# How a nanobody meets a SLOG family protein

The starting design is a 121-residue nanobody modelled against a helix of a SLOG family protein from Bifidobacterium.

Target sequence: MSDFRIIVTGGRTRSSAQDYIQLLDAFTRETDARYPGMRQLPVTIVQGGCPDGMDDWARVLAEECACKCETFLADWKKHGRAAGPIRNQAMADAGADLCLAFPSAGRSLGTWDMIRRACAAGIETRIYPEAAHE

Starting design: QVQLVESGGGLVQAGGSLRLSCAASGFTFSDSVIAWYRQAPGKEREWVAAIDARDGTTRYADSVKGRFTISRDNAKNTVYLQMNSLKPEDTAVYYCNVYDFPGGTLLAEYWGQGTQVTVSA

Predicted starting complex, target first:
């Protein structure tokens, strides 16, 4: 049986402990419903490889849950400004069962790009917006 | 007020064809991702096909590739699903789903009421 694949996408500035708690709550809600009581989850967390923000939190989550973690890196040298969207399309093309999205309250173009591509690929997508602050 | 109205369902014999329509009112599809889903009794809802209104790109579930075609009529603000070579396993309620992205961020997600497709042997 192949793993249940969850794309995690979100803003680079969503790096607070509260952001991690929001990710963890969303993740456990979905996995508890599907795998009640299971300690070793048949889940792969898929993320975009940014060194901070929600991609980083997704890698931390995978480590803490002992889940597989799949990273799709953008090739900025090869593609320049198109590297992000190309990486996002590759994530959608690889397929997933669920996308958990955490756009920043302000500018979050990469996250919204990933959401659109997930929707266009038939990947069920749940969106957790950041509350406006300042 | 936004509404999606599906039509074109019905009873058809195996091997036959139907064209489903999804007509929108209260917004236009210009910055939307439009999809068809289906749900058979006792089964989970299944994604069937999608069209990105921004660039016209289409995608299909493996189970329907080569038999179904999604298309759009901009003048009528309508999306179609042409279903050919229908099989009994295509029997389901078909739903139109729209994700509306004006300005690049998701404003809303909309669902139609569904239209029944029944394919008899």
């Amino acid at each position: 049986m192949s793993d249940f694949r969850i794309i995690v996408t979100g803003g680079r500035t969503r790096s607070s402990a509260q952001d991690y708690i929001q990710l963890l709550d969303a993740f456990t809600r979905e996995t508890d419903a599907r795998y009640p009581g299971m300690r070793q989850l048949p889940v792969t967390i898929v993320q975009g490889g940014c060194p901070d923000g929600m991609d980083d939190w997704a890698r931390v989550l995978a480590e803490e849950c002992a889940c597989k973690c799949e990273t799709f890196l953008a090739d900025w040298k090869k593609h320049g400004r198109a590297a992000g969207p190309i990486r996002n399309q590759a994530m959608a093309d690889a397929g997933a069962d669920l996308c958990l999205a955490f756009p920043s309250a302000g500018r979050s173009l990469g996250t919204w790009d990933m959401i659109r591509r997930a929707c266009a690929a038939g990947i069920e997508t749940r969106i957790y917006p950041e509350a406006a602050h300042e | 007020q936004v509404q999606l109205v599906e039509s074109g369902g019905g009873l058809v014999q195996a091997g036959g064809s139907l064209r489903l329509s999804c007509a929108a009112s209260g917004f236009t599809f210009s910055d939307s991702v439009i999809a068809w889903y289906r749900q058979a009794p006792g089964k989970e809802r299944e994604w069937v096909a999608a069209i990105d209104a921004r660039d016209g790109t289409t995608r299909y579930a493996d189970s329907v590739k080569g038999r179904f075609t999604i298309s759009r009529d901009n003048a009528k603000n309508t999306v179609y699903l042409q279903m050919n070579s229908l099989k009994p396993e295509d029997t389901a309620v078909y739903y139109c789903n729209v994700y509306d992205f004006p300005g690049g961020t998701l404003l809303a997600e909309y669902w139609g009421q569904g239209t029944q497709v029944t394919v008899s042997a």

All structures here are computed, and each effect on binding comes from a calculation rather than an experiment. Numbering runs sequentially along each chain, without an antibody scheme.

The binder's Val33, Ala50 and Tyr99, one from each binding loop (CDR1, CDR2 and CDR3), gather around target Cys119 and Ala120, while framework Trp47 covers target Ala121 and Gly122. In CDR2, Asp52 and Arg59 form salt bridges with target Arg116 and Asp93, respectively. CDR3 reaches along the helix to target Trp112.

Each candidate is made from, and compared with, the best design so far: the current lead.

## CDR3 against the helix

Binder Phe101 rests on target Ile115 and Arg116. Does changing phenylalanine 101 to valine retain, exceed or fall short of the current lead's binding?

Prediction: It falls far short. No reliable pose emerges, perhaps because valine is too short to cover the same surface.

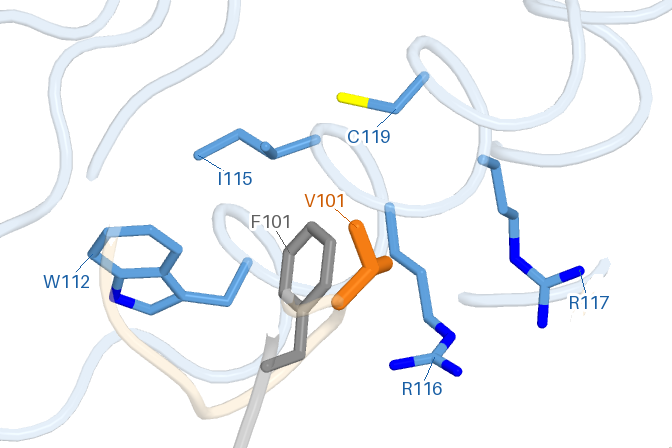
Phenylalanine 101 (gray) to valine (orange), overlaid on the earlier pose, with target Trp112, Ile115 and Arg116 in blue. In every panel, a dashed line is a polar contact in that particular model; the text counts only contacts that most of the models share.

Is phenylalanine 101 to tyrosine, at that same contact, better, worse or the same for binding?

Prediction: Much worse, with no dependable placement. Tyrosine adds only a hydroxyl, which suggests that the site lacks room or a partner for it.

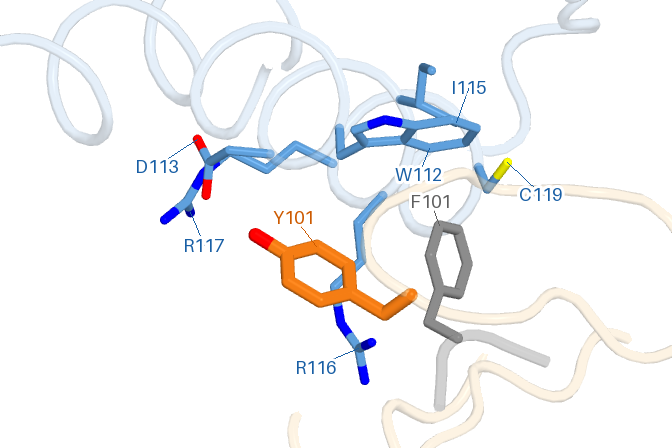
Phenylalanine 101 to tyrosine, overlaid on the earlier pose near target Ile115 and Arg116.

## Where CDR1 and CDR2 meet the target

Binder Ser32 grazes target Arg116, while Val33 sits against target Arg116, Cys119 and Ala120. Does serine 32 to phenylalanine, with valine 33 to leucine, make a better binder?

Prediction: No, a far worse one, with an uncertain pose. Added bulk may crowd the helix, though either substitution could be responsible.

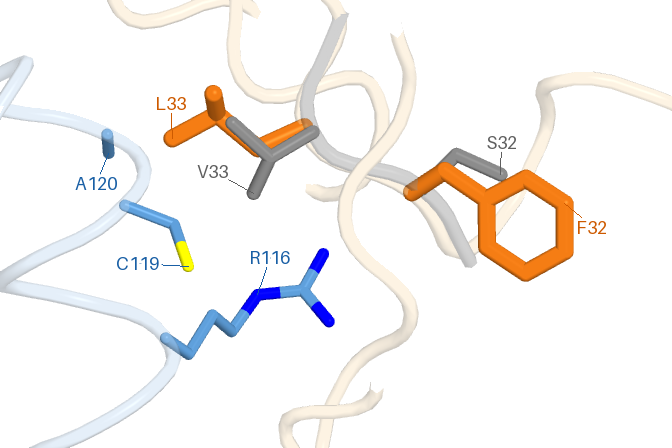
Serine 32 to phenylalanine and valine 33 to leucine, overlaid near target Arg116, Cys119 and Ala120.

Binder Ala50 touches target Ala120. Would a candidate changing alanine 50 to histidine bind better or worse than the current lead?

Prediction: Worse; binding drops sharply, and no convincing complex forms. Two facing methyl groups probably leave little space for a ring.

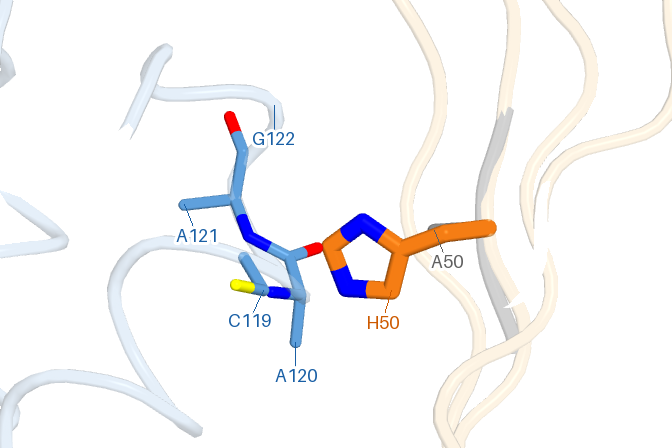
Alanine 50 to histidine, overlaid near target Ala120 and Ala121.

Binder Asp52 pairs with target Arg116, and binder Arg59 pairs with target Asp93 while leaning on target Ala121. Does aspartate 52 to glutamate, with arginine 59 to histidine, retain, exceed or fall short of the lead's binding?

Prediction: It falls far short, leaving the pose unresolved. Glutamate may overreach, and the shorter, mostly neutral histidine may lose its salt bridge, but their effects cannot be separated.

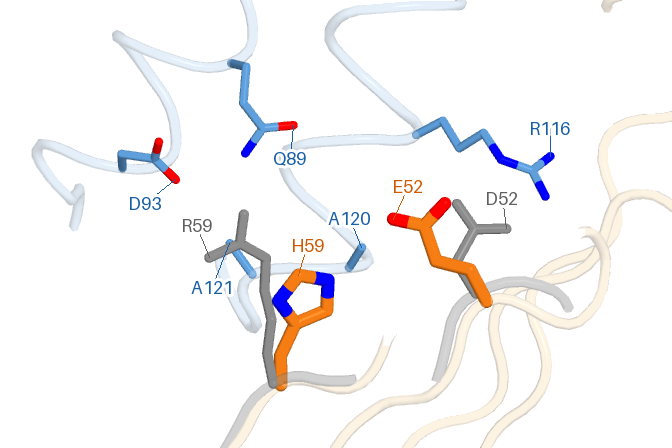
Aspartate 52 to glutamate and arginine 59 to histidine, overlaid near target Asp93, Arg116 and Ala121.

Binder Asp31 only brushes target Arg116. Is aspartate 31 to serine better, worse or the same?

Prediction: About the same, so the lead keeps aspartate. Ser31 hydrogen-bonds to target Arg116 through its backbone, which may explain why the side chain matters little here.

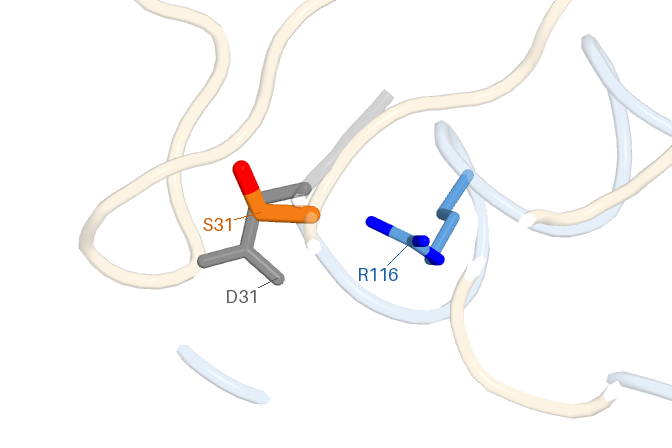
Aspartate 31 to serine, beside target Arg116.

Binder Asp52 offers its negative charge to target Arg116. Does aspartate 52 to leucine make a better binder?

Prediction: No, a much worse one, without a trustworthy pose. Leucine cannot form a salt bridge, so the target arginine probably loses an important partner.

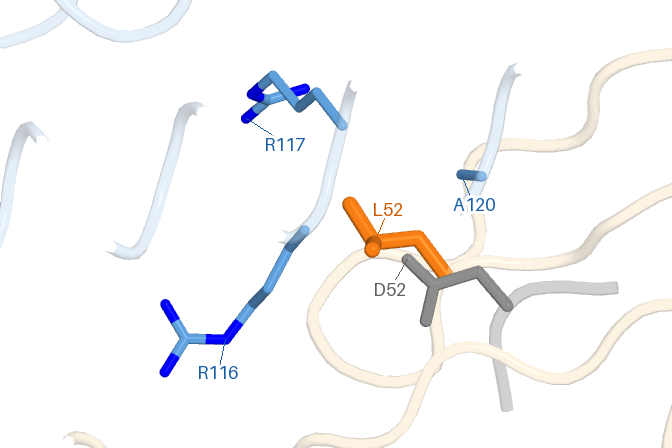
Aspartate 52 to leucine, with target Arg116, Arg117 and Ala120.

## Along the helix, from target Trp112 to Ala120

Binder Phe101 lies on target Ile115 and Arg116, and binder Thr105 on target Trp112. Would phenylalanine 101 to glutamine, with threonine 105 to tryptophan, bind better or worse?

Prediction: Far worse, with no clear docking position. Losing the phenyl ring is a plausible cause, given the single substitutions at 101, though tryptophan may contribute.

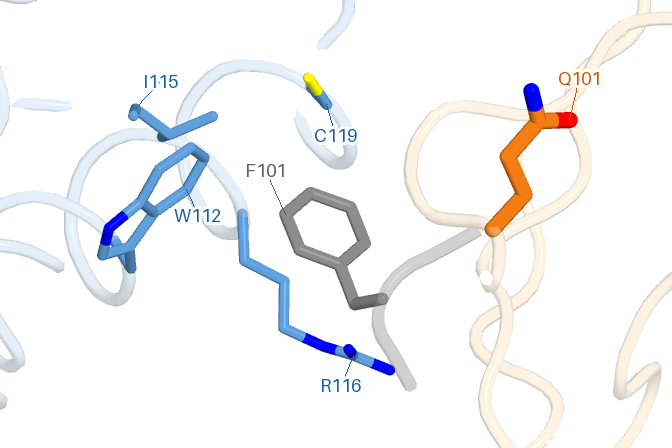
Phenylalanine 101 to glutamine, overlaid near target Trp112, Ile115 and Arg116.

Binder Val33 nestles among target Arg116, Cys119 and Ala120. Does valine 33 to threonine retain, exceed or fall short of the lead's binding?

Prediction: It falls far short, and the binder cannot be placed reliably. Threonine has nearly valine's shape, so the likely cost is burying a hydroxyl where a methyl group sat.

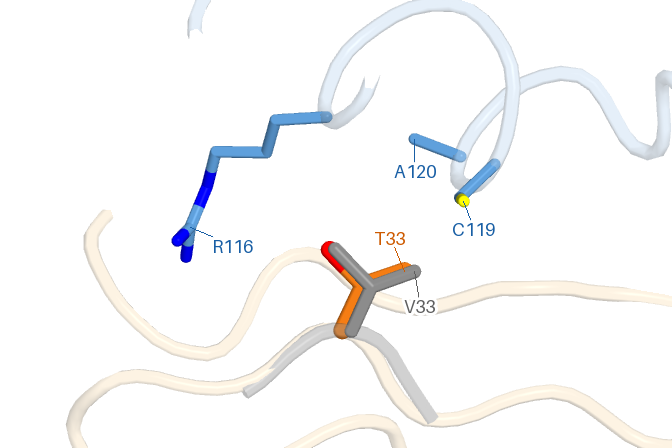
Valine 33 to threonine, overlaid near target Arg116, Cys119 and Ala120.

Binder Tyr99 presses against target Cys119. Is tyrosine 99 to phenylalanine better, worse or the same?

Prediction: Better, and this candidate becomes the current lead. Phe99 touches the same cysteine, so the contacts alone do not explain the gain. Dropping the hydroxyl may make the ring easier to bury.

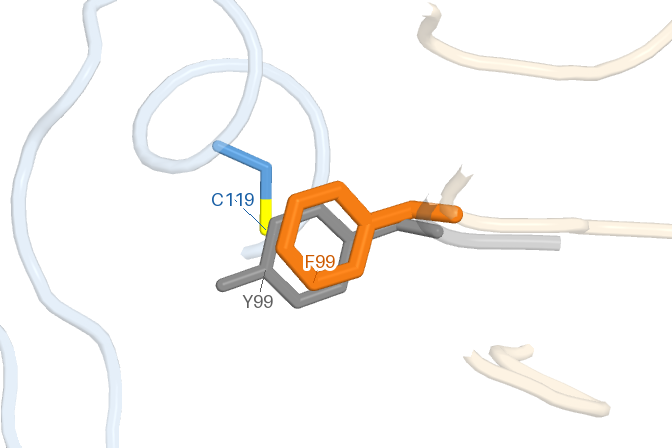
Tyrosine 99 to phenylalanine, beside target Cys119.

In this lead, Phe101 still meets target Ile115 and Arg116, and Thr105 meets target Trp112. Does phenylalanine 101 to tyrosine, with threonine 105 to asparagine, make a better binder?

Prediction: No, a far worse one, lacking a credible pose. Tyrosine 101 alone fares badly in the starting design and may be enough to explain this; asparagine's share is unknown.

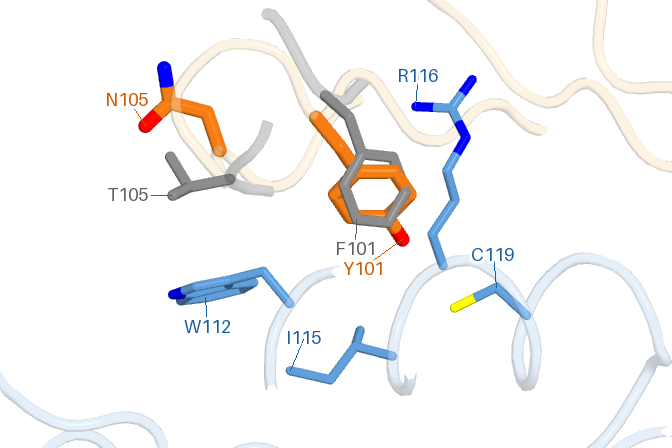
Phenylalanine 101 to tyrosine and threonine 105 to asparagine, overlaid near target Trp112, Ile115 and Arg116.

Binder Leu106 also lies against target Trp112. Would leucine 106 to lysine bind better or worse?

Prediction: Better; binding improves, and Lys106 joins Phe99 in the lead. The lysine only skims target Trp112, but binder Phe101 now reaches that ring while leaving target Ile115, and binder Leu107 gains contact with target Ile127. Lysine's preference for water may let the loop resettle, bringing its hydrophobic neighbours into play.

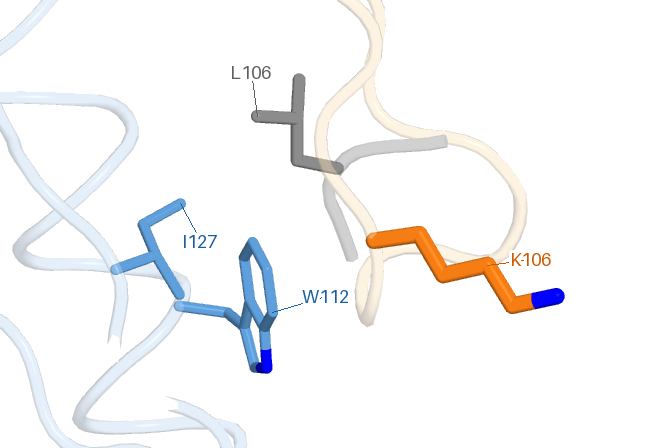
Leucine 106 to lysine, with target Trp112 and Ile127.

## The rim of the interface

Neither Ala53 in the binder's CDR2 nor Glu109 in its CDR3 touches the target consistently. Does alanine 53 to leucine, with glutamate 109 to lysine, retain, exceed or fall short of the lead's binding?

Prediction: It exceeds it, and both substitutions carry forward. Lys109 hydrogen-bonds to the backbone of target Thr125, in a strand, while Leu53 finds no lasting contact. Binder Asp31 also trades a salt bridge with target Arg116, present in the previous lead, for a backbone hydrogen bond. Lysine can donate a hydrogen bond where glutamate cannot, which may help, but neither substitution is tested alone.

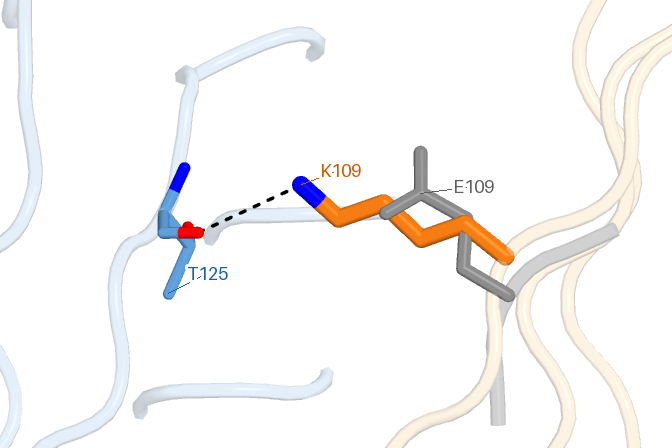
Glutamate 109 to lysine, beside target Thr125.

## Around target Cys119, Ala120 and Ala121

Binder Phe99 covers target Cys119. Is phenylalanine 99 to aspartate better, worse or the same?

Prediction: Much worse, with no well-defined pose. Tyrosine and phenylalanine both supply a ring here, whereas aspartate probably leaves a gap and puts a charge against a nonpolar surface.

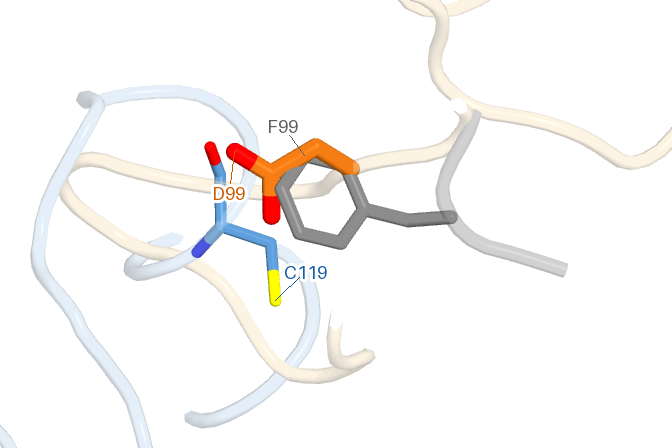
Phenylalanine 99 to aspartate, overlaid near target Cys119.

Binder Val33 now touches target Arg116 and Ala120, while binder Arg59 still engages target Asp93 and Ala121. Does valine 33 to isoleucine, with arginine 59 to histidine, make a better binder?

Prediction: No, a far worse one, and its placement is uncertain. Crowding at 33, a lost salt bridge at 59, or both could account for it.

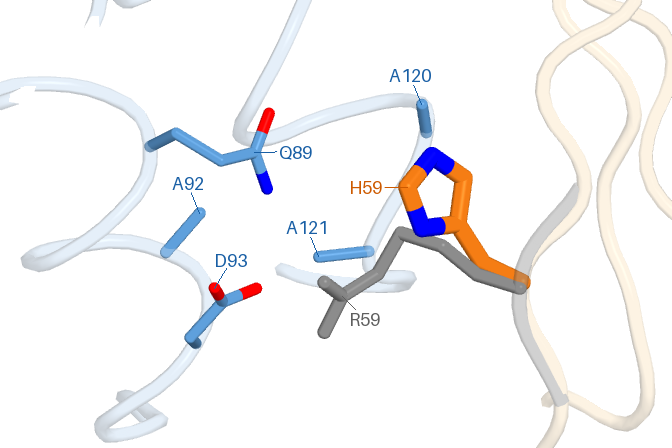
Arginine 59 to histidine, overlaid near target Asp93 and Ala121.

Binder Ala50 still faces target Ala120. Would alanine 50 to phenylalanine bind better or worse than the current lead?

Prediction: Worse; binding drops steeply, with no reliable complex. A hydrophobic ring fares as poorly as the more polar histidine does, pointing to size as the likely problem.

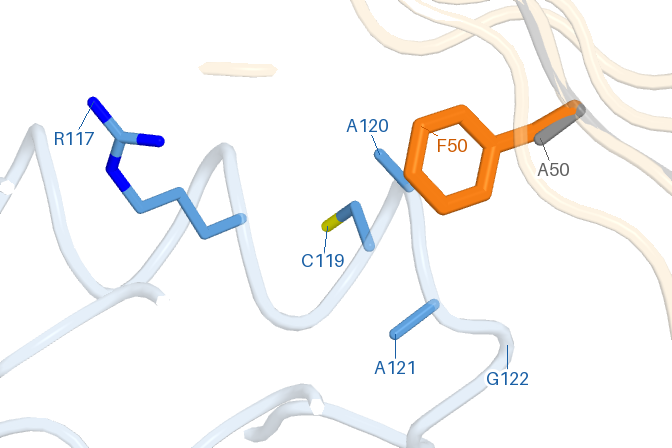
Alanine 50 to phenylalanine, overlaid near target Ala120 and Ala121.

## The whole interface

The best design overall carries alanine 53 to leucine, tyrosine 99 to phenylalanine, leucine 106 to lysine and glutamate 109 to lysine. It is predicted to bind far better than the start, and its interface is modelled with confidence.

Final design: QVQLVESGGGLVQAGGSLRLSCAASGFTFSDSVIAWYRQAPGKEREWVAAIDLRDGTTRYADSVKGRFTISRDNAKNTVYLQMNSLKPEDTAVYYCNVFDFPGGTKLAKYWGQGTQVTVSA

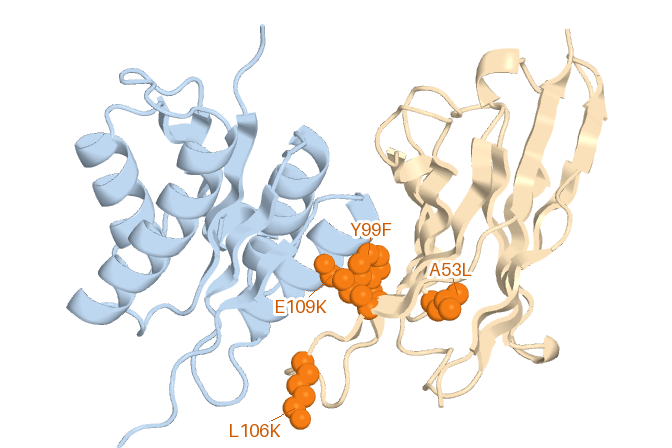
The final complex, with the target pale blue, the binder pale orange and the side chains that differ from the start as orange spheres.

The predictions favor a close, nonpolar fit to the target helix. On the binder, that means a small alanine at 50, a compact valine at 33 and phenylalanines at 99 and 101. Trp47 and Leu107 extend this surface, though neither is varied. Two salt bridges accompany it, from binder Asp52 to target Arg116 and from binder Arg59 to target Asp93, with the case for Arg59 resting on paired substitutions.

The room for change appears to lie mainly in CDR3. Lysine is favored over leucine at 106, and a lysine at 109 that reaches the target strand is favored in combination with Leu53. The predictions argue against rings at 50, a hydroxyl at 33 or 101, loss of the ring at 99 or 101, and a hydrophobic replacement for Asp52. Larger side chains at 33 also look risky, although they are tried only alongside other substitutions.